Client: The target is energy transducer TonB, from Caulobacteraceae, and the binder is an antibody Fv.
Target sequence: MKKPGAGELARYYPESAMRRGVPGGATLNCIVAANGSVGGCVVVAESPAGEGFGPAALKLARYFRLNPQLENGQTVDGASVRIPIRFSLGE
Starting heavy and light chains, each numbered sequentially from its first residue: VH: EVKLVESGGGLGQPGGSLRLSCATSGFTFRKIHMNWARQPPGKALEWLGFIASPAFNSTTEYSASVKGRFTISRDNSQGILYLQMNTLRAEDSATYYCARHYRKTVDYWGQGTSVTVSS VL: DVLMTQTPLSLPVSLGDQASISCRFSQSFLYEDDPAVFEWYLQKSGQSPKLLIYKASNRASGVPDRFSGSGSGTDFTLKISRVEAEDLGVYYCFQSLFFPFTFGGGTKLEIK

Folding the sequences together gives this model.
Amino acid sequence: MKKPGAGELARYYPESAMRRGVPGGATLNCIVAANGSVGGCVVVAESPAGEGFGPAALKLARYFRLNPQLENGQTVDGASVRIPIRFSLGE
Amino acid sequence: EVKLVESGGGLGQPGGSLRLSCATSGFTFRKIHMNWARQPPGKALEWLGFIASPAFNSTTEYSASVKGRFTISRDNSQGILYLQMNTLRAEDSATYYCARHYRKTVDYWGQGTSVTVSS
Amino acid sequence: DVLMTQTPLSLPVSLGDQASISCRFSQSFLYEDDPAVFEWYLQKSGQSPKLLIYKASNRASGVPDRFSGSGSGTDFTLKISRVEAEDLGVYYCFQSLFFPFTFGGGTKLEIK
Repeated sequence: MKKPGAGELARYYPESAMRRGVPGGATLNCIVAANGSVGGCVVVAESPAGEGFGPAALKLARYFRLNPQLENGQTVDGASVRIPIRFSLGE
Repeated sequence: EVKLVESGGGLGQPGGSLRLSCATSGFTFRKIHMNWARQPPGKALEWLGFIASPAFNSTTEYSASVKGRFTISRDNSQGILYLQMNTLRAEDSATYYCARHYRKTVDYWGQGTSVTVSS
Repeated sequence: DVLMTQTPLSLPVSLGDQASISCRFSQSFLYEDDPAVFEWYLQKSGQSPKLLIYKASNRASGVPDRFSGSGSGTDFTLKISRVEAEDLGVYYCFQSLFFPFTFGGGTKLEIK
């Protein structure tokens, strides 16, 4: 199970929010493929609105590897998952 | 005008150490991510590592070729990027470059500093 | 690790020719399409690399319009419509999509 690391979060932080020191995040709804990748993601929430955290979170979806759904001991496509993504600053 | 100037290169011994510096000017260094890369004589460019701005706790990433031997650090008050090179090998002989990582683009490179590790 | 396969390694031309350089990821990224992570550089003899193209298709400041970049997904192309003597040197593509970041192997543009 993998998620974006600190380097990915740093590179995808929305530029204007970064410049103004604004933290935030978004929640995606995605479909988990049999290989654990995610796709078909939509933004279902972002906070604060209008800072670009939704679009940034969508680009970060490519860095996830999640546990796929099992049926009869076999991995299958199609599980829906909500993924919260937080953008924060350490200084 | 964005400027990056590497220094500290020279002759090293196998198993020894060198520290490279990259003096920066013309931008707000503490807000910018940085990279190191190298180029052995007559060979292709090779990315070595990345360091994020202090807003991301200066998190680092390294290529497999240098991980565990090289350490990237930054002095944000003076605008200087460092590469600490330990356990030097002959294959570390190269010109070393620092490069600015602005937004998602590696956009400016320094002039390079040469490192030669005796065989 | 993501490998960048750059072709050709050597590209002999006459001045005024069109030149085309290709760069590909070693593996497919079916849902991957972010031009902001692809750059092209020119390194002239004895010099450091200089940015030519960012975001796969945008010319950097001062780069003549005879240079154009295109592509998406895993396949990217740099074209020079009319090669001039100042264009000679080694061209590199670069990806910063996945750590570790990688360069292509380089293409030496030279007079035949």
Everything said here about structure or binding rests on computational prediction, not on measurement.

Client: Take heavy-chain K104E, in CDR-H3, together with light-chain S96T, in CDR-L3. Up, down, or flat: predicted binding after the pair?

Consultant: Up, plainly, in the predictions, so both mutations enter the parent. In the starting model, heavy-chain K104 lies against target Y12 with its positive charge close to target K59. E104 keeps the Y12 contact and forms a salt bridge with K59, so swapping a like charge for an opposite one probably helps. Light-chain T96 keeps the backbone hydrogen bond to target R11 that S96 makes. Light-chain Y31 also gains contacts with target V38, A61 and R62. With both mutations made at once, neither can claim the gain.

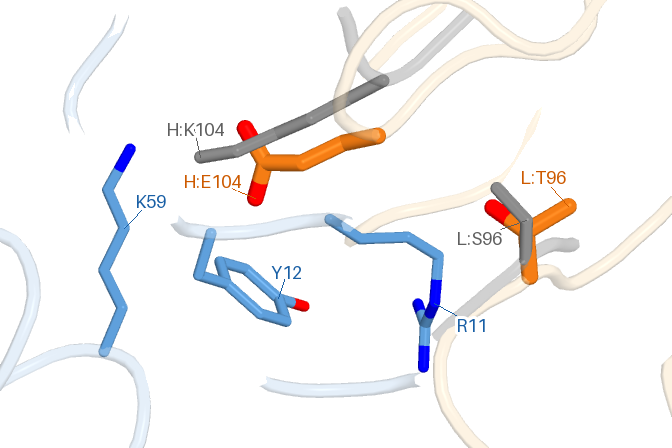
Close-up of heavy-chain K104E and light-chain S96T near target R11, Y12 and K59, with old side chains gray, new ones orange and target residues blue. In every panel, a dashed line is a polar contact in that particular model; the text counts only contacts that most of the models share.

Client: Next, heavy-chain F56S in CDR-H2 with light-chain F99Y in CDR-L3. Does the variant gain or lose affinity compared with the parent?

Consultant: It is predicted to lose affinity, by a large margin, and the parent stands. In the parent, heavy-chain F56 sits among target A10, Y13, M18 and L89, while light-chain F99 rests against target G7, E8 and R11. The variant's model is too uncertain to place either new side chain. Serine is small and polar, so a lost hydrophobic contact at position 56 is a reasonable suspicion, but the pair can't show how much F99Y adds.

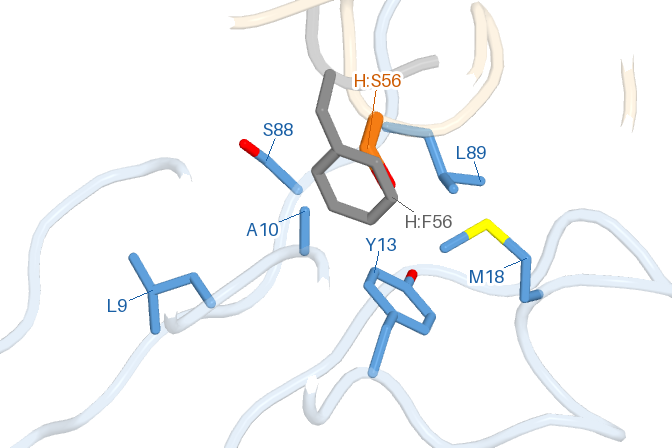
Close-up of heavy-chain F56S near target A10, Y13, M18 and L89.

Client: Could you say whether heavy-chain E104K, which puts the original lysine back, is a favourable change alongside light-chain F98H in CDR-L3?

Consultant: Unfavourable, and strongly so, by prediction; the parent is unchanged. It has E104 against target Y12 and paired with target K59, and light-chain F98 against target Y63. Neither replacement gets a reliable position in the model. Lysine would bring a positive charge back near K59, which may be part of the trouble. Histidine is also smaller and more polar than phenylalanine, and the two effects can't be separated.

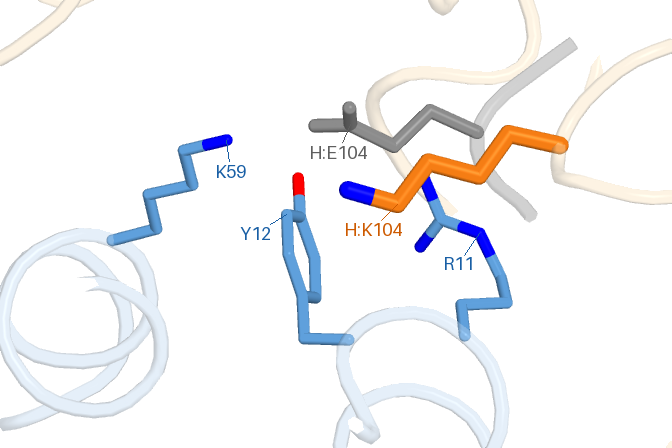
Close-up of heavy-chain E104K near target R11, Y12 and K59.

Client: Now two neighbours in CDR-L3, light-chain L97F and F99M. In terms of binding, is this variant an improvement or a regression over the parent?

Consultant: A regression, and a large one, according to the predictions. Neither mutation is kept. The parent's L97 touches target R62 and makes a backbone hydrogen bond to target Y63, while F99 covers target G7, E8 and R11. The new side chains can't be placed with any confidence. One swap adds bulk and the other removes an aromatic ring, so a poorer fit is plausible, though the model doesn't show which matters more.

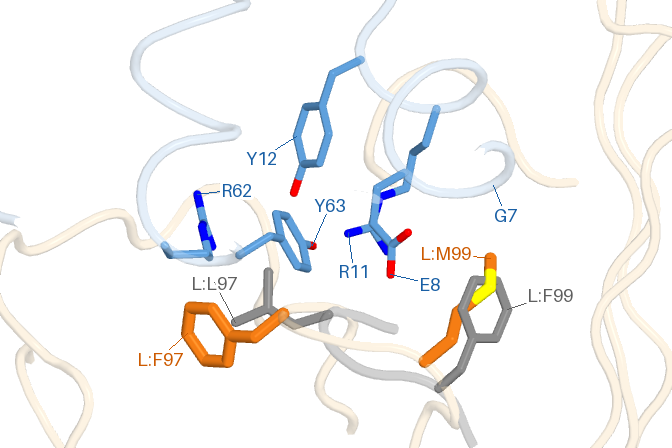
Close-up of light-chain L97F and F99M near target G7, E8, R11, R62 and Y63.

Client: Predict the outcome of heavy-chain F56V, in CDR-H2, with light-chain Y31Q, in CDR-L1, on complex formation.

Consultant: Complex formation is predicted to be strongly disfavoured, so the parent stays as it is. V56 still reaches target A10, Y13 and M18 but loses L89. Q31 gives up the side-chain hydrogen bond to the backbone of target V38 and the contact with A61, keeping only slight contact with V38 and R62. Both replacements are smaller than the aromatic residues they displace, which probably leaves the surface less well covered. The shares of the two mutations remain unknown.

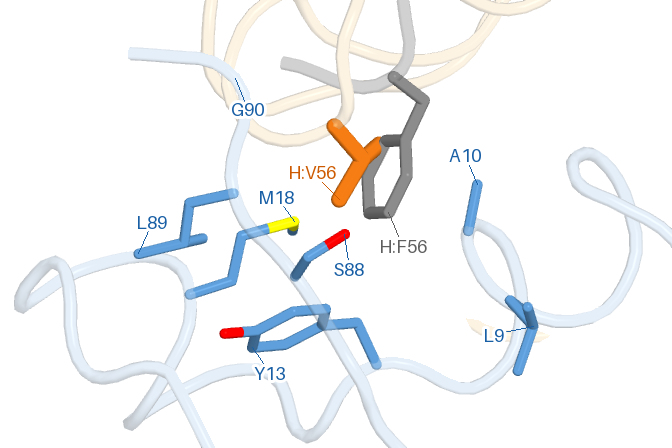
Close-up of heavy-chain F56V near target A10, Y13, M18 and L89.

Client: Back in CDR-L3, does light-chain L97E with F101D give the binder better affinity than the parent has?

Consultant: No, poorer affinity is predicted, a plain loss rather than a collapse. The parent keeps L97 and F101. The contacts alone would suggest otherwise: E97 stays against target R62, adds a salt bridge to it and keeps the backbone hydrogen bond to Y63, while D101 forms a salt bridge with target R11. What disappears is F101's aromatic contact with R11. Perhaps the new charges don't repay the lost hydrophobic surface, but the contacts don't settle it.

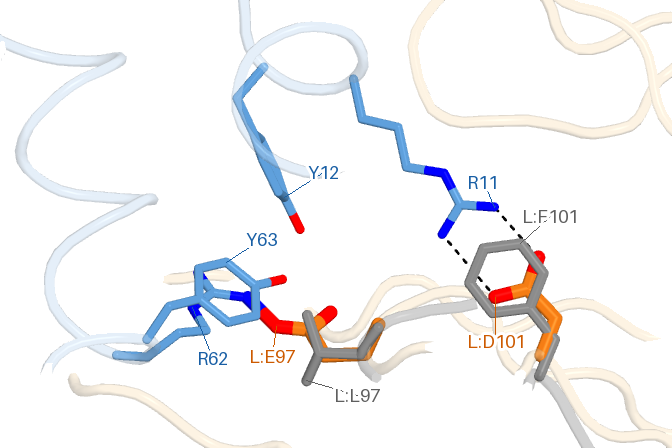
Close-up of light-chain L97E and F101D near target R11, R62 and Y63.

Client: A single mutation this time, light-chain D34N in CDR-L1. Up, down, or flat for predicted binding?

Consultant: Down, clearly, so D34 stays in the parent. It forms a salt bridge there with target R62. Asparagine is similar in size but carries no charge, and in the model N34 has no lasting contact with the target. Light-chain Y31 also loses its hold on V38, A61 and R62. Since this mutation stands alone, the predicted loss belongs to it, and the missing negative charge is the likely cause.

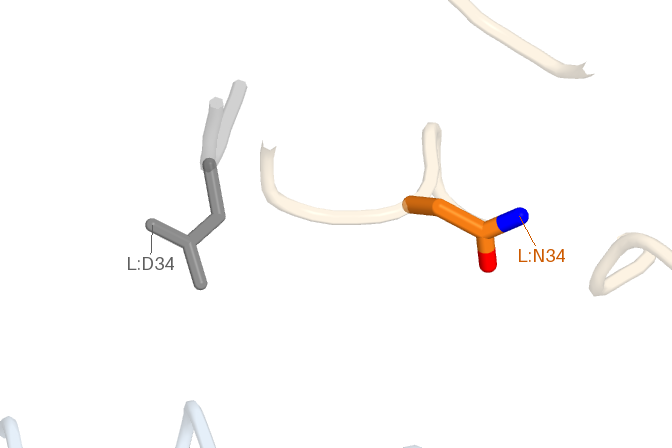
Close-up of light-chain D34N, with the old binder laid onto the new pose and no target residue close enough to be drawn.

Client: Also in CDR-L1, light-chain E32F. Does this variant gain or lose affinity relative to the parent?

Consultant: It loses affinity, heavily, in the predictions, and the parent keeps E32. That glutamate touches target G39, and its side chain hydrogen-bonds to the backbone of target G40. F32 turns up against A61 and R62 instead, and Y31 shifts from those two residues towards V38 and G39. Phenylalanine can't replace the glutamate's hydrogen bond or its charge, which probably accounts for much of the loss. Here too, the mutation is on its own.

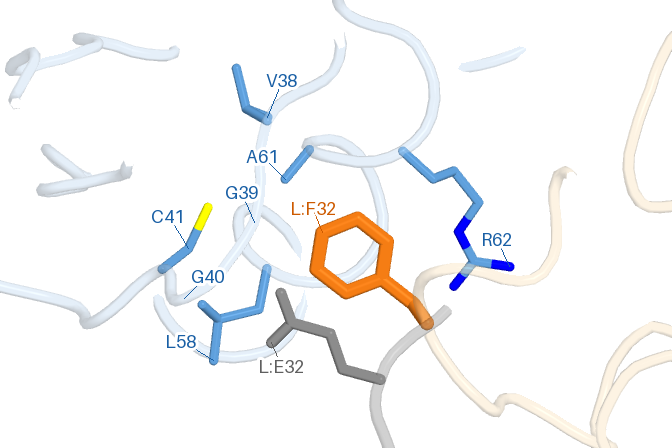
Close-up of light-chain E32F near target V38, G39, G40, A61 and R62.

Client: Could you say whether heavy-chain H101E, in CDR-H3, is a favourable change for binding?

Consultant: Favourable, plainly so, by prediction, and E101 joins the parent. H101 has only a marginal contact with target R11. E101 lies against R11 and forms a salt bridge with it, and heavy-chain H33 now touches R11 as well. A negative charge facing an arginine is the simplest explanation, and no second mutation clouds it.

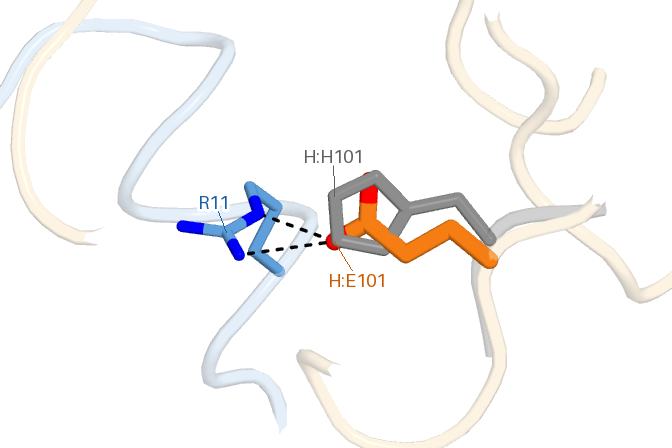
Close-up of heavy-chain H101E beside target R11.

Client: Two positions along, heavy-chain R103L. In terms of binding, improvement or regression?

Consultant: A regression is predicted, of plain size, and R103 remains in the parent. The arginine forms a salt bridge with target E15. Leucine still rests against E15 but has no charge to offer it. Losing that pairing is the likely reason, and the mutation is tested alone.

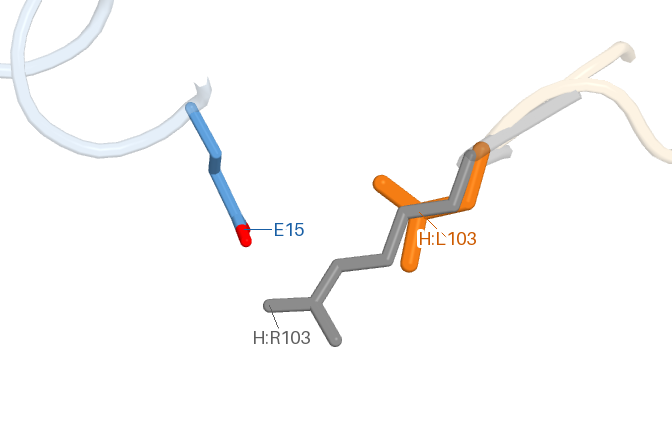
Close-up of heavy-chain R103L beside target E15.

Client: Predict the effect on complex formation of heavy-chain F56I, in CDR-H2, with light-chain T96W, in CDR-L3.

Consultant: Strongly disfavoured, by prediction, and neither mutation is adopted. I56 keeps target A10, Y13 and M18 but loses L89, and heavy-chain H33 lets go of A10. W96 keeps the backbone hydrogen bond to target R11, while its side chain trades T96's hydrogen bond for a contact with the same arginine. A salt bridge between E104 and K59 appears without rescuing the variant. Isoleucine's lack of an aromatic ring may matter, but the tryptophan could share the blame.

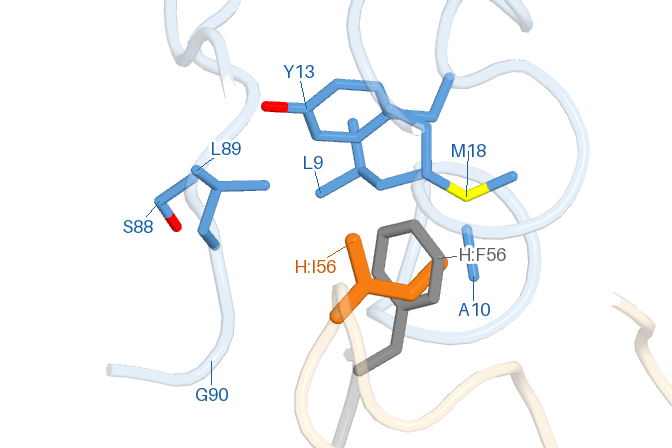
Close-up of heavy-chain F56I near target A10, Y13, M18 and L89.

Client: Does heavy-chain S53T, in CDR-H2, give better affinity than the parent has?

Consultant: No, about equal affinity is predicted, so the parent keeps S53. The serine only grazes target M18, and T53 has no dependable contact at all. Light-chain Y31 loses its touch on V38, with no visible cost. The side chain probably does too little here for a small change to matter.

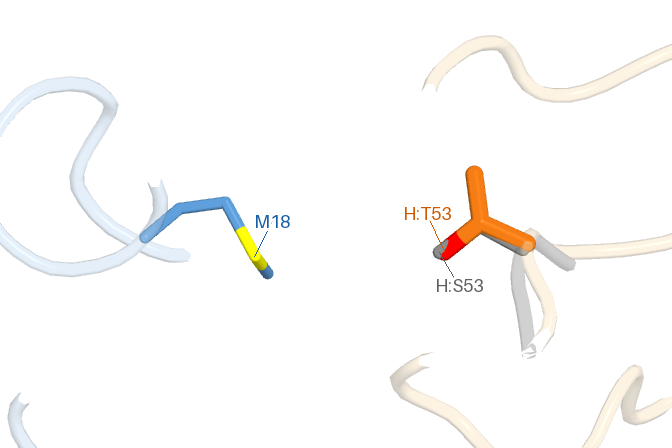
Close-up of heavy-chain S53T near target M18.

Client: Heavy-chain R103L again, now with light-chain F101Y in CDR-L3. Up, down, or flat?

Consultant: Down, and far down, in the predictions; the parent holds. L103 again touches target E15 without the salt bridge. Y101 still lies against target R11 and even adds a hydrogen bond, but heavy-chain H33 and E101 lose their contacts against that arginine. R103L alone gives a smaller predicted loss, so F101Y seems to make matters worse in this setting. The contacts don't fully explain why.

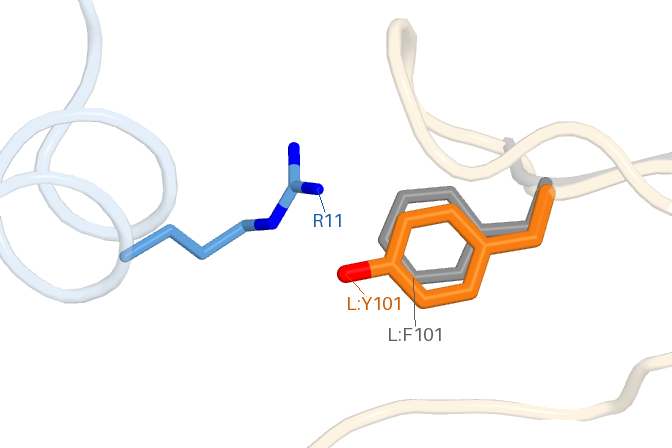
Close-up of light-chain F101Y beside target R11.

Client: Heavy-chain Y102K, also in CDR-H3: does the variant gain or lose affinity compared with the parent?

Consultant: Neither; affinity is predicted to be conserved, and Y102 stays. The tyrosine hydrogen-bonds to target E15, whereas K102 has only faint contact with it. Lysine has the right charge for a glutamate, yet the model shows no salt bridge. The tyrosine's bond is probably worth little by itself, as R103 already pairs with E15.

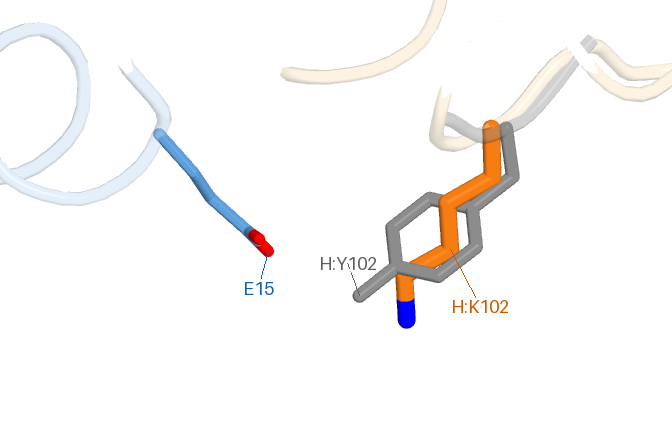
Close-up of heavy-chain Y102K beside target E15.

Client: Could you say whether heavy-chain K31Y, in CDR-H1, with light-chain V37E, in CDR-L1, is favourable?

Consultant: Favourable, a plain gain by prediction, and both mutations are carried forward. K31 has no stable partner on the target, whereas Y31 lies against target M18 and R19. Light-chain V37 merely brushes target Y12, whereas E37 rests against it, hydrogen-bonds to it and forms a salt bridge with target R62. Both mutations turn near-idle positions into working ones, which probably explains the gain, but the pair doesn't divide the credit.

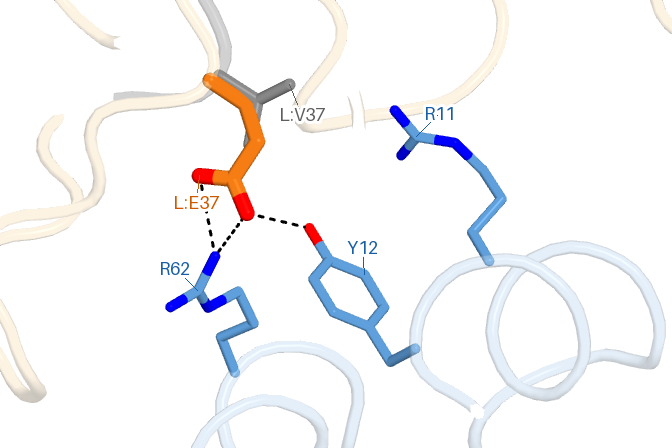
Close-up of light-chain V37E near target Y12 and R62.

Client: Then heavy-chain T59V, in CDR-H2, with light-chain T96G, in CDR-L3. Improvement or regression over the parent?

Consultant: Neither; the variant is predicted to perform on par, and the parent stays as it is. V59 touches target A6 just as T59 does. G96 keeps the backbone hydrogen bond to target R11 but loses the one from threonine's side chain, while heavy-chain E104 gains a backbone hydrogen bond to R11. That new bond may offset the lost one.

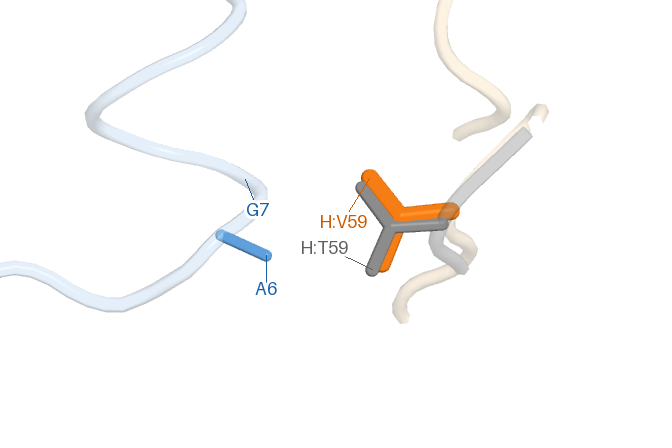
Close-up of heavy-chain T59V near target A6.

Client: Which design finishes as the best, then?

Consultant: The parent as it now stands, with heavy-chain K31Y, H101E and K104E and light-chain V37E and S96T. It is predicted to bind far better than the starting design.
Final heavy and light chains: VH: EVKLVESGGGLGQPGGSLRLSCATSGFTFRYIHMNWARQPPGKALEWLGFIASPAFNSTTEYSASVKGRFTISRDNSQGILYLQMNTLRAEDSATYYCAREYRETVDYWGQGTSVTVSS VL: DVLMTQTPLSLPVSLGDQASISCRFSQSFLYEDDPAEFEWYLQKSGQSPKLLIYKASNRASGVPDRFSGSGSGTDFTLKISRVEAEDLGVYYCFQTLFFPFTFGGGTKLEIK

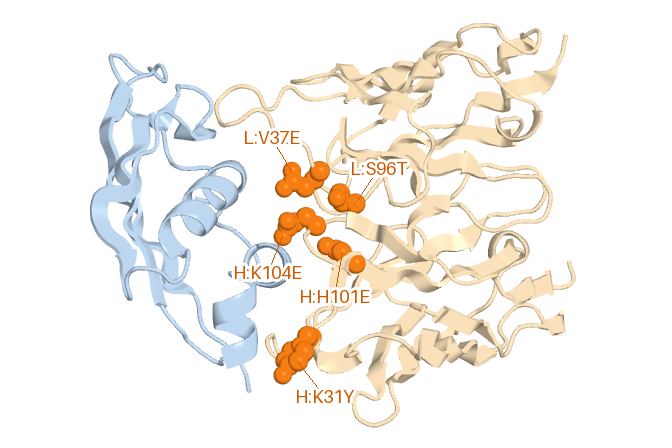
The whole final complex, with the target pale blue, the binder pale orange and the side chains that differ from the start shown as orange spheres.

Client: What does this target want from a binder?

Consultant: The predictions favour charges that answer the target's own. Target R11 suits an acid at heavy-chain 101, and target E15 suits the arginine at heavy-chain 103; single mutations support both. Light-chain D34 and E32 also look worth keeping, since replacing either alone costs predicted affinity, although neither stands out among the final model's contacts. Light-chain E37, facing Y12 and R62, and heavy-chain Y31, against M18 and R19, look useful but are only tested together. Glutamate at heavy-chain 104 is favoured over lysine near K59, again only in paired tests.

Between those charges, the target seems to want hydrophobic, mostly aromatic cover. Heavy-chain F56 fills the area around A10, Y13, M18 and L89, and serine, valine and isoleucine all accompany large predicted losses there. Light-chain L97, F98, F99 and F101 are best left alone too. Every replacement tried at these positions comes with a partner mutation, so the evidence is consistent rather than clean.

Heavy-chain S53 and Y102 tolerate the single changes tried, and T59V with light-chain T96G is neutral as a pair. What to avoid is a positive charge near K59, a neutral side chain in place of a working salt bridge, and trading the hydrophobic light-chain residues for acids just because an arginine is nearby.